The target was a SPOR domain-containing protein from Cyanobacteriota.

Target sequence: MTYLEKLNPWCIVGLLPNMQNRIVARFRRRSDAEAHLQVLRRLIPSVSFRLIFDVQLGQQNLTA

Starting nanobody, numbered sequentially along the chain: DVQLVESGGGLVQPGGSLRLSCAASGFTKSILLMSWFRQAPGKEREFIGAIILESGSTYYAVSEKGRFTISRDNSKNTLYLQMNSLRPEDTAVYYCAALSKVYSGGSRKPLYYWGQGTLVTVSS

A model of the two together, with the target as the first chain:
Amino acid sequence: MTYLEKLNPWCIVGLLPNMQNRIVARFRRRSDAEAHLQVLRRLIPSVSFRLIFDVQLGQQNLTA
Amino acid sequence: DVQLVESGGGLVQPGGSLRLSCAASGFTKSILLMSWFRQAPGKEREFIGAIILESGSTYYAVSEKGRFTISRDNSKNTLYLQMNSLRPEDTAVYYCAALSKVYSGGSRKPLYYWGQGTLVTVSS
Repeated sequence: MTYLEKLNPWCIVGLLPNMQNRIVARFRRRSDAEAHLQVLRRLIPSVSFRLIFDVQLGQQNLTA
Repeated sequence: DVQLVESGGGLVQPGGSLRLSCAASGFTKSILLMSWFRQAPGKEREFIGAIILESGSTYYAVSEKGRFTISRDNSKNTLYLQMNSLRPEDTAVYYCAALSKVYSGGSRKPLYYWGQGTLVTVSS
């Protein structure tokens, strides 16, 4: 799981009107994520979709 | 290419229940999510909910608070919409849609495939 997530760090998340964040998909290339993000926003405008770069390699103190 | 076929629409009394089905076929391994929309006469197409095929995570429009449930049959790429406590305002053509993560045919753009729609009429 973690290995595959590192291979696909560009993550689309959806924020529902009740403020829940949910992961929609992960992509290796930012351009693919951006293209899907554009489609999702157009088709499902009631969900606030965002693109994030999810890198957890010792980023920011790993507090973990 | 992906083909989507909805079924299960029909006439139902207020307060009744109905389950819609959407069978996906063709190039289904590329499907990222499947979703339900509806369009009532004279209104804009409305999002109902979606499911991420790989994880099973679901999203619902806030307006559907617990009356509608999305599920799937993993073995057949079939999406269901269970509709309960139906009201006349739920009368619409219901559409199944699928978003492809990867597409064939040389284009890099994501494709969103639509079924033909199935009519649900809620009336006394």

Every structure and binding verdict here came from prediction, not measurement.

## Mutant 1: p.Leu99Arg and p.Ser100Asn

In the binder's CDR3, Leu99 lay against target His36 and Leu40, while Ser100 made a backbone hydrogen bond to that histidine. Predicted binding of the double mutant showed a loss relative to the starting baseline. No reliable pose emerged, and neither change could be blamed alone.

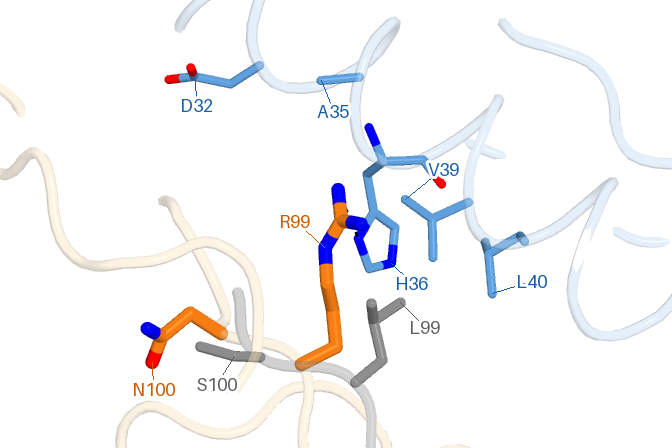
Changes p.Leu99Arg and p.Ser100Asn near target His36 and Leu40, with old side chains gray, new ones orange and target residues blue. Here and below, any dashes link polar atoms that lie close in one sampled model; a bond that most other predictions lack is treated as absent in the text.

## Mutant 2: p.Pro110Val

Pro110 of CDR3 rested on the target helix at Ala35, His36 and Val39. With valine introduced, the predicted verdict was impairment. The binder could not be placed with confidence; perhaps a branched side chain fitted the helix less well than the compact ring.

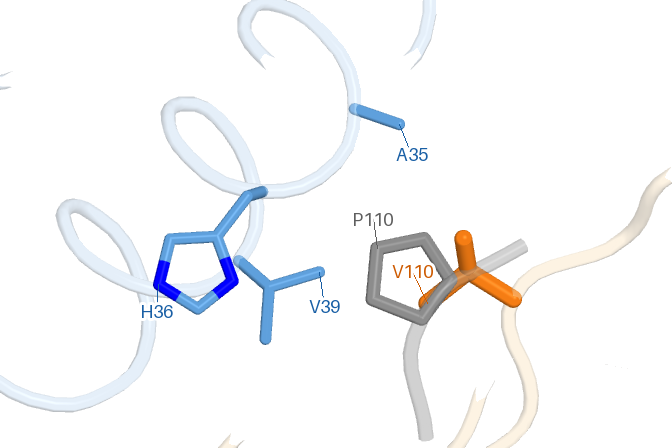
Change p.Pro110Val beside target Ala35, His36 and Val39.

## Mutant 3: p.Leu33Asn

Leu33 of CDR1 touched target Leu40. Asparagine was likely a setback. The modelled arrangement was uncertain, but a polar amide would plausibly be a poor partner for leucine.

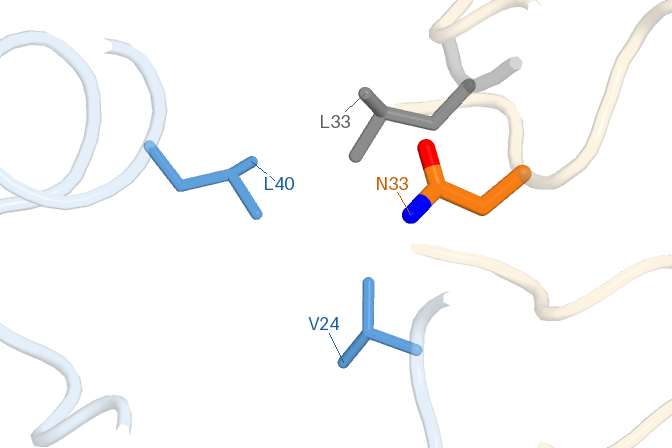
Change p.Leu33Asn near target Val24 and Leu40.

## Mutant 4: p.Tyr59Ser

Tyr59 of CDR2 covered Gly14 and Leu16 on a target strand. Serine here disfavored predicted binding. No dependable pose resulted, although serine was probably too small to cover the same surface.

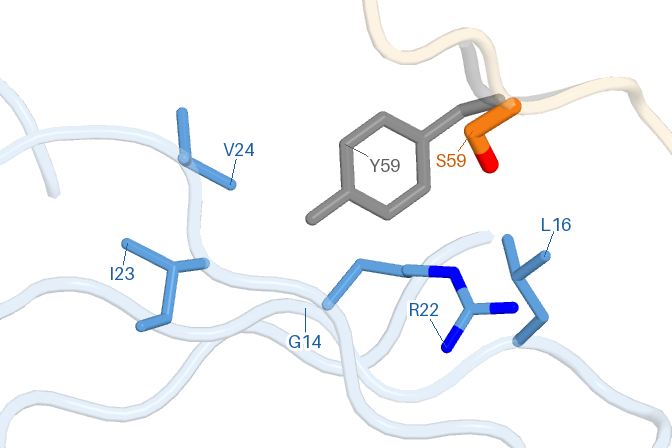
Change p.Tyr59Ser, overlaid on the earlier pose, near target Gly14 and Leu16.

## Mutant 5: p.Ser57Thr

Ser57 of CDR2 had no consistent contact with the target. Binding was modelled for the threonine mutant, and the result was a gain, making it the baseline. Thr57 reached target Leu16 and Arg22, while binder Leu33 left target Leu40. The extra methyl group probably supplied packing that serine could not.

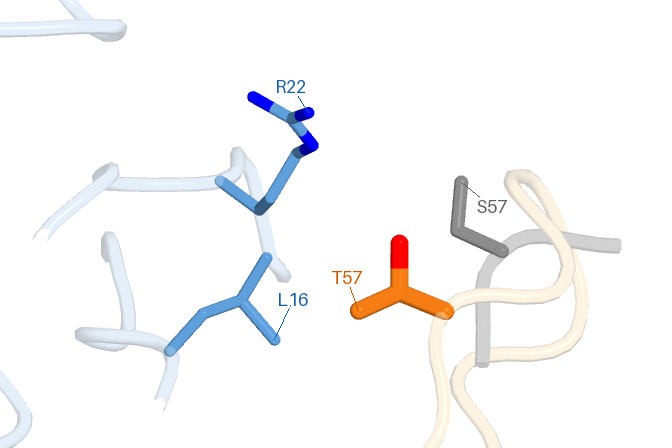
Change p.Ser57Thr beside target Leu16 and Arg22.

## Mutant 6: p.Lys101Ser

Lys101 of CDR3 hydrogen-bonded to the backbone of target Arg26 and leaned on Phe27. With serine introduced, the predicted verdict was a large improvement, and the change was kept.

Ser101 touched and hydrogen-bonded to target His36, which lost its packing with binder Leu99 and its bond to Ser100. Binder Arg108 took over the lysine's contacts, added a backbone hydrogen bond to target Asp32, and no longer sat near the positive charge of target Arg29. The short serine may have made room for this rearrangement.

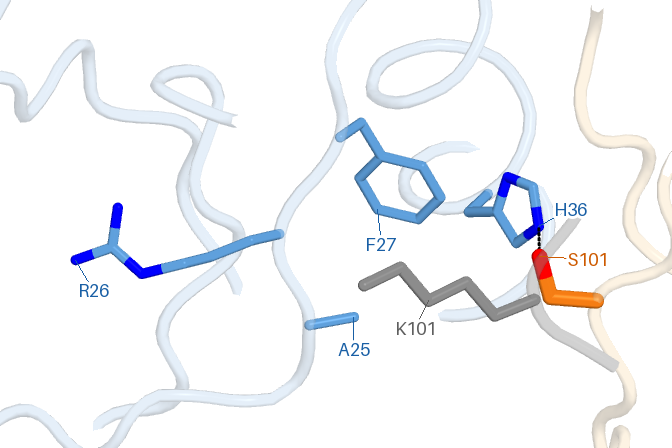
Change p.Lys101Ser with target Arg26, Phe27 and His36.

## Mutant 7: p.Leu33Lys

In this baseline, binder Leu33 lay against target Ile44. Lysine was likely a major setback. It yielded no trustworthy pose, but together with the asparagine result it suggested that this site needed a nonpolar side chain.

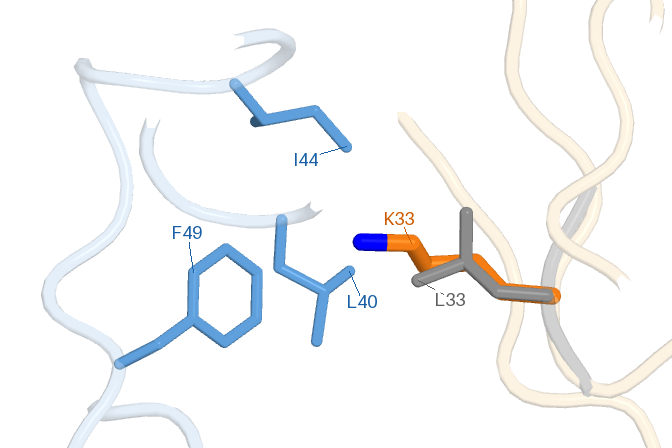
Change p.Leu33Lys, overlaid on the earlier pose, near target Leu40, Ile44 and Phe49.

## Mutant 8: p.Ser107Asn and p.Pro110Tyr

In CDR3, Ser107 grazed target Asp32, and Pro110 still sat on target Ala35, His36 and Val39. The pair of changes strongly disfavored predicted binding. The binder's position was unresolved. Tyrosine may have crowded the helix, though its effect could not be separated from that of asparagine.

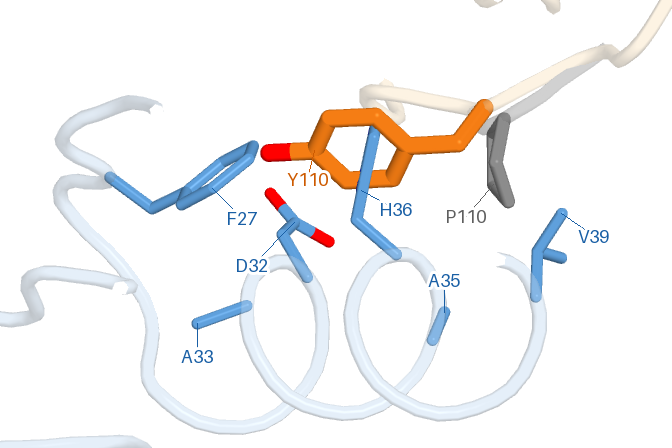
Change p.Pro110Tyr, overlaid on the earlier pose, near target Ala35, His36 and Val39.

## Mutant 9: p.Ser100Ala and p.Tyr112Leu

Ser100 of CDR3 now only brushed target His36, while Tyr112 in the same loop met target Leu43. Predicted binding showed a gain over the baseline, and both changes were carried forward. Each new residue kept its predecessor's contact, and framework Trp114 also reached target Leu43. The smaller leucine might have admitted the tryptophan, but the credit belonged to the pair.

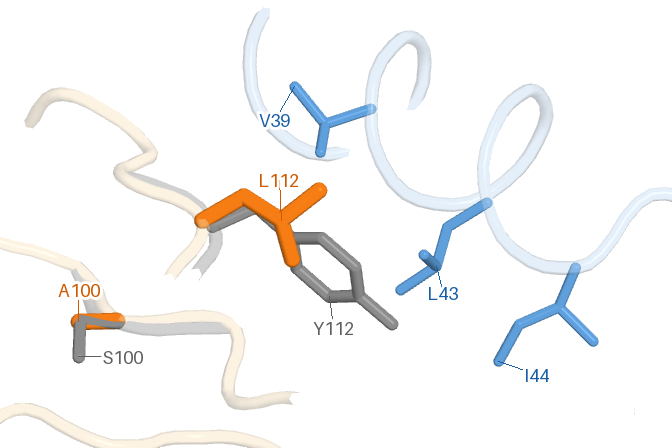
Changes p.Ser100Ala and p.Tyr112Leu with target Val39, Leu43 and Ile44.

## Mutant 10: p.Tyr59Thr and p.Arg108Gln

Binder Tyr59 covered target Gly14, Leu16 and Val47 and hydrogen-bonded to the Gly14 backbone. Binder Arg108 engaged target Arg26, Phe27 and Asp32. With both replaced, the predicted verdict was impairment. Thr59 retained only Leu16, while Gln108 kept Phe27 and Asp32 but lost the hydrogen bond to the Arg26 backbone. Shortening either side chain could have been responsible.

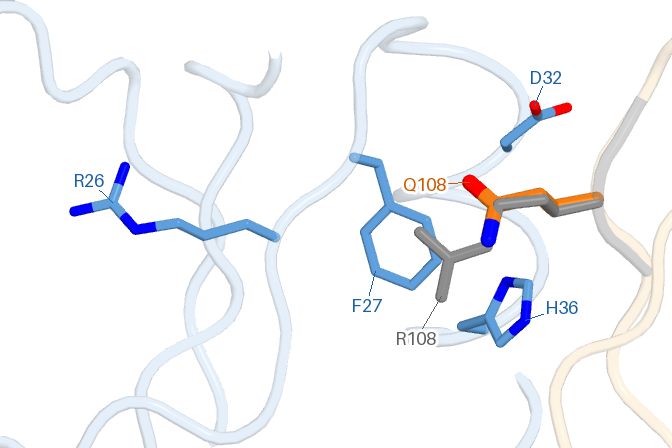
Change p.Arg108Gln with target Arg26, Phe27 and Asp32.

## Mutant 11: p.Leu32Tyr

Leu32 of CDR1 touched target Ala25. Tyrosine was likely a wash, so the baseline stood. The ring lay against target Val24, His36 and Leu40 instead, and binder Leu99 gained target Leu43. The wider contact apparently did no more than replace the old one.

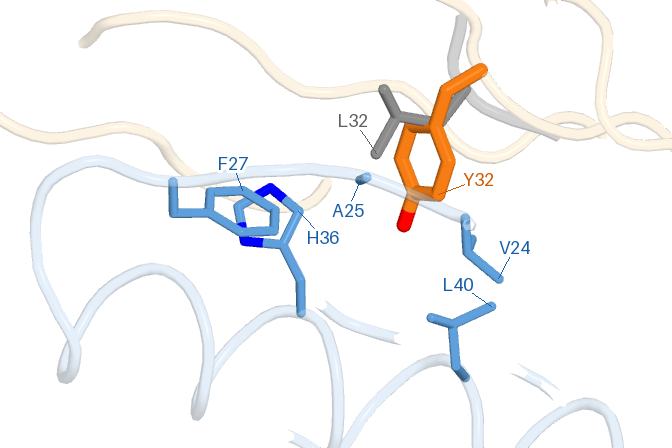
Change p.Leu32Tyr among target Val24, Ala25, His36 and Leu40.

## Mutant 12: p.Lys109Leu and p.Leu112Tyr

Lys109 skimmed target His36, and Leu112 rested on target Leu43. Together, these changes within CDR3 strongly disfavored predicted binding. The binder adopted a different pose, with Leu109 on target Leu16 and Tyr112 on target Val24, Ala25 and His36, hydrogen-bonding to the histidine. These new contacts apparently belonged to a poorer overall fit.

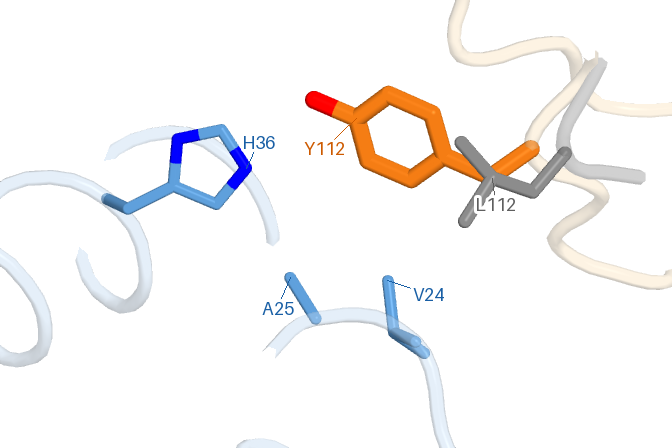
Change p.Leu112Tyr near target Val24, Ala25 and His36, with the old binder overlaid on the new pose.

## Mutant 13: p.Leu32Phe and p.Pro110Ser

Binder Leu32 met target Ala25, and binder Pro110 met target Ala35, His36 and Val39. Modelled binding showed parity with the baseline, and neither change was kept. Phe32 reached target Val24, His36 and Leu40, while Ser110 touched only His36. Either the small serine was tolerated or the phenylalanine offset its cost.

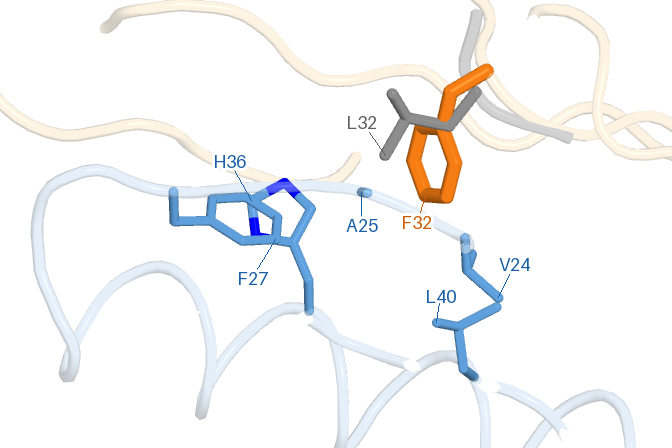
Change p.Leu32Phe among target Val24, Ala25, His36 and Leu40.

## Mutant 14: p.Tyr59Asn

Binder Tyr59 spanned target Gly14, Leu16 and Val47. With asparagine introduced, the predicted verdict was impairment. Only the Leu16 contact survived, and the hydrogen bond to the Gly14 backbone disappeared. Like serine and threonine, asparagine probably lacked the reach and broad face of tyrosine.

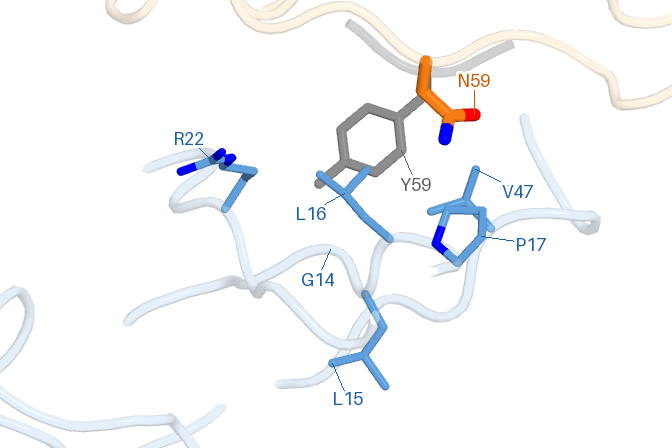
Change p.Tyr59Asn near target Gly14, Leu16 and Val47.

## Mutant 15: p.Ile52Asp

Ile52 of CDR2 sat against Val24 on a target strand. Aspartate was likely a major setback. It made only glancing contact with target Ile23 and Val24. Binder Leu32 lost target Ala25, Thr57 lost target Arg22, and Tyr59 lost its hydrogen bond, although binder Leu33 and Ser35 gained target Leu40 and Leu43, respectively. A charge on this nonpolar patch probably unsettled the surrounding interface.

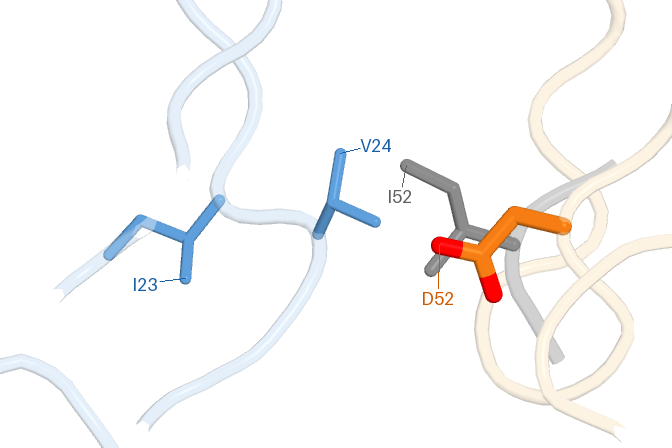
Change p.Ile52Asp beside target Ile23 and Val24.

## Mutant 16: p.Ser101Thr

Binder Ser101 touched and hydrogen-bonded to target His36. Threonine at this CDR3 position disfavored predicted binding. Both interactions persisted, so the contacts did not explain the loss.

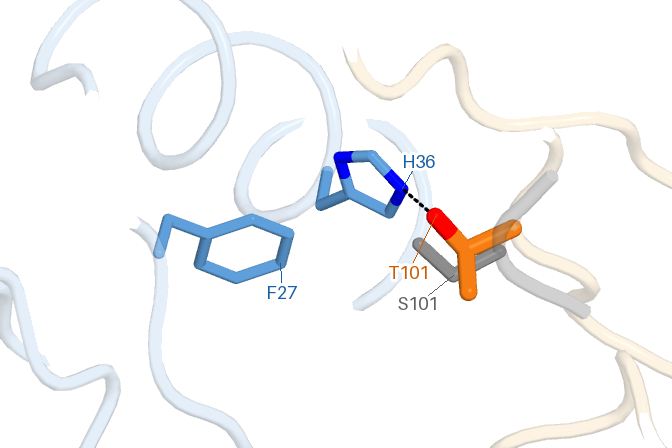
Change p.Ser101Thr beside target Phe27 and His36.

## Mutant 17: p.Lys109Leu

Lys109 of CDR3 scarcely reached target His36. Predicted binding with leucine showed parity with the baseline, which was retained. Leu109 was equally peripheral. This suggested that the loss in mutant 12 arose from p.Leu112Tyr, alone or through the combination.

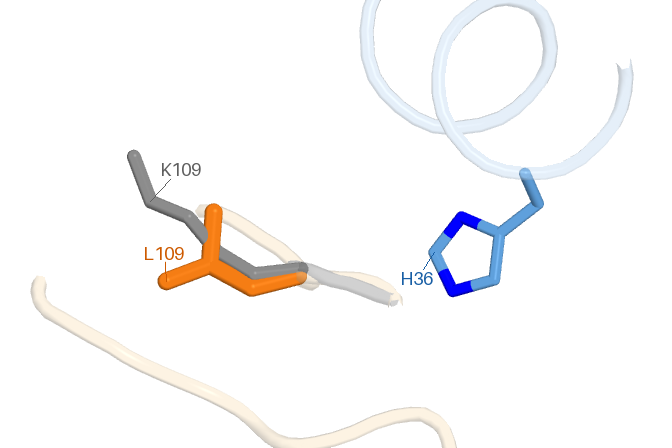
Change p.Lys109Leu near target His36.

## What the predictions favored

The best design was mutant 9, which carried p.Ser57Thr, p.Ser100Ala, p.Lys101Ser and p.Tyr112Leu. It was predicted to bind far better than the start, with a confidently modelled interface.

Final sequence: DVQLVESGGGLVQPGGSLRLSCAASGFTKSILLMSWFRQAPGKEREFIGAIILESGTTYYAVSEKGRFTISRDNSKNTLYLQMNSLRPEDTAVYYCAALASVYSGGSRKPLLYWGQGTLVTVSS

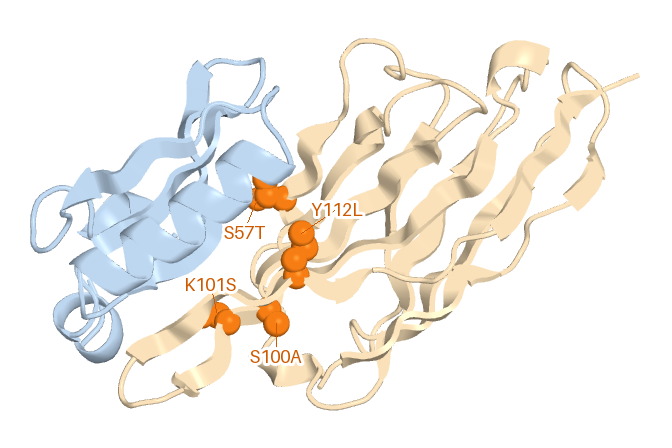
The whole final complex, with the target pale blue, the binder pale orange and side chains that differ from the start as orange spheres.

Along the target's strands, the predictions favored nonpolar Ile52, Thr57 with its methyl group, and Tyr59 with its ring and hydroxyl. Around target Val39, Leu40, Leu43 and Ile44, the favored binder surface was hydrophobic: Leu33, Leu99 and Leu112, supported by the unvaried framework residues Phe37, Phe47 and Trp114.

In CDR3, the preferred arrangement had a small hydrogen-bonding Ser101 at target His36, a compact Pro110 on the helix, and a long Arg108 reaching the backbone of target Arg26. Binder position 32 accepted aromatic rings and position 109 accepted leucine, without predicted benefit.

The changes to avoid were polar or charged residues at binder position 33, a negative charge at 52, short side chains at 59, lysine or threonine at 101, and valine at 110. Arginine at 99, glutamine at 108 and tyrosine at 110 or 112 were also suspect, though only on the evidence of paired changes.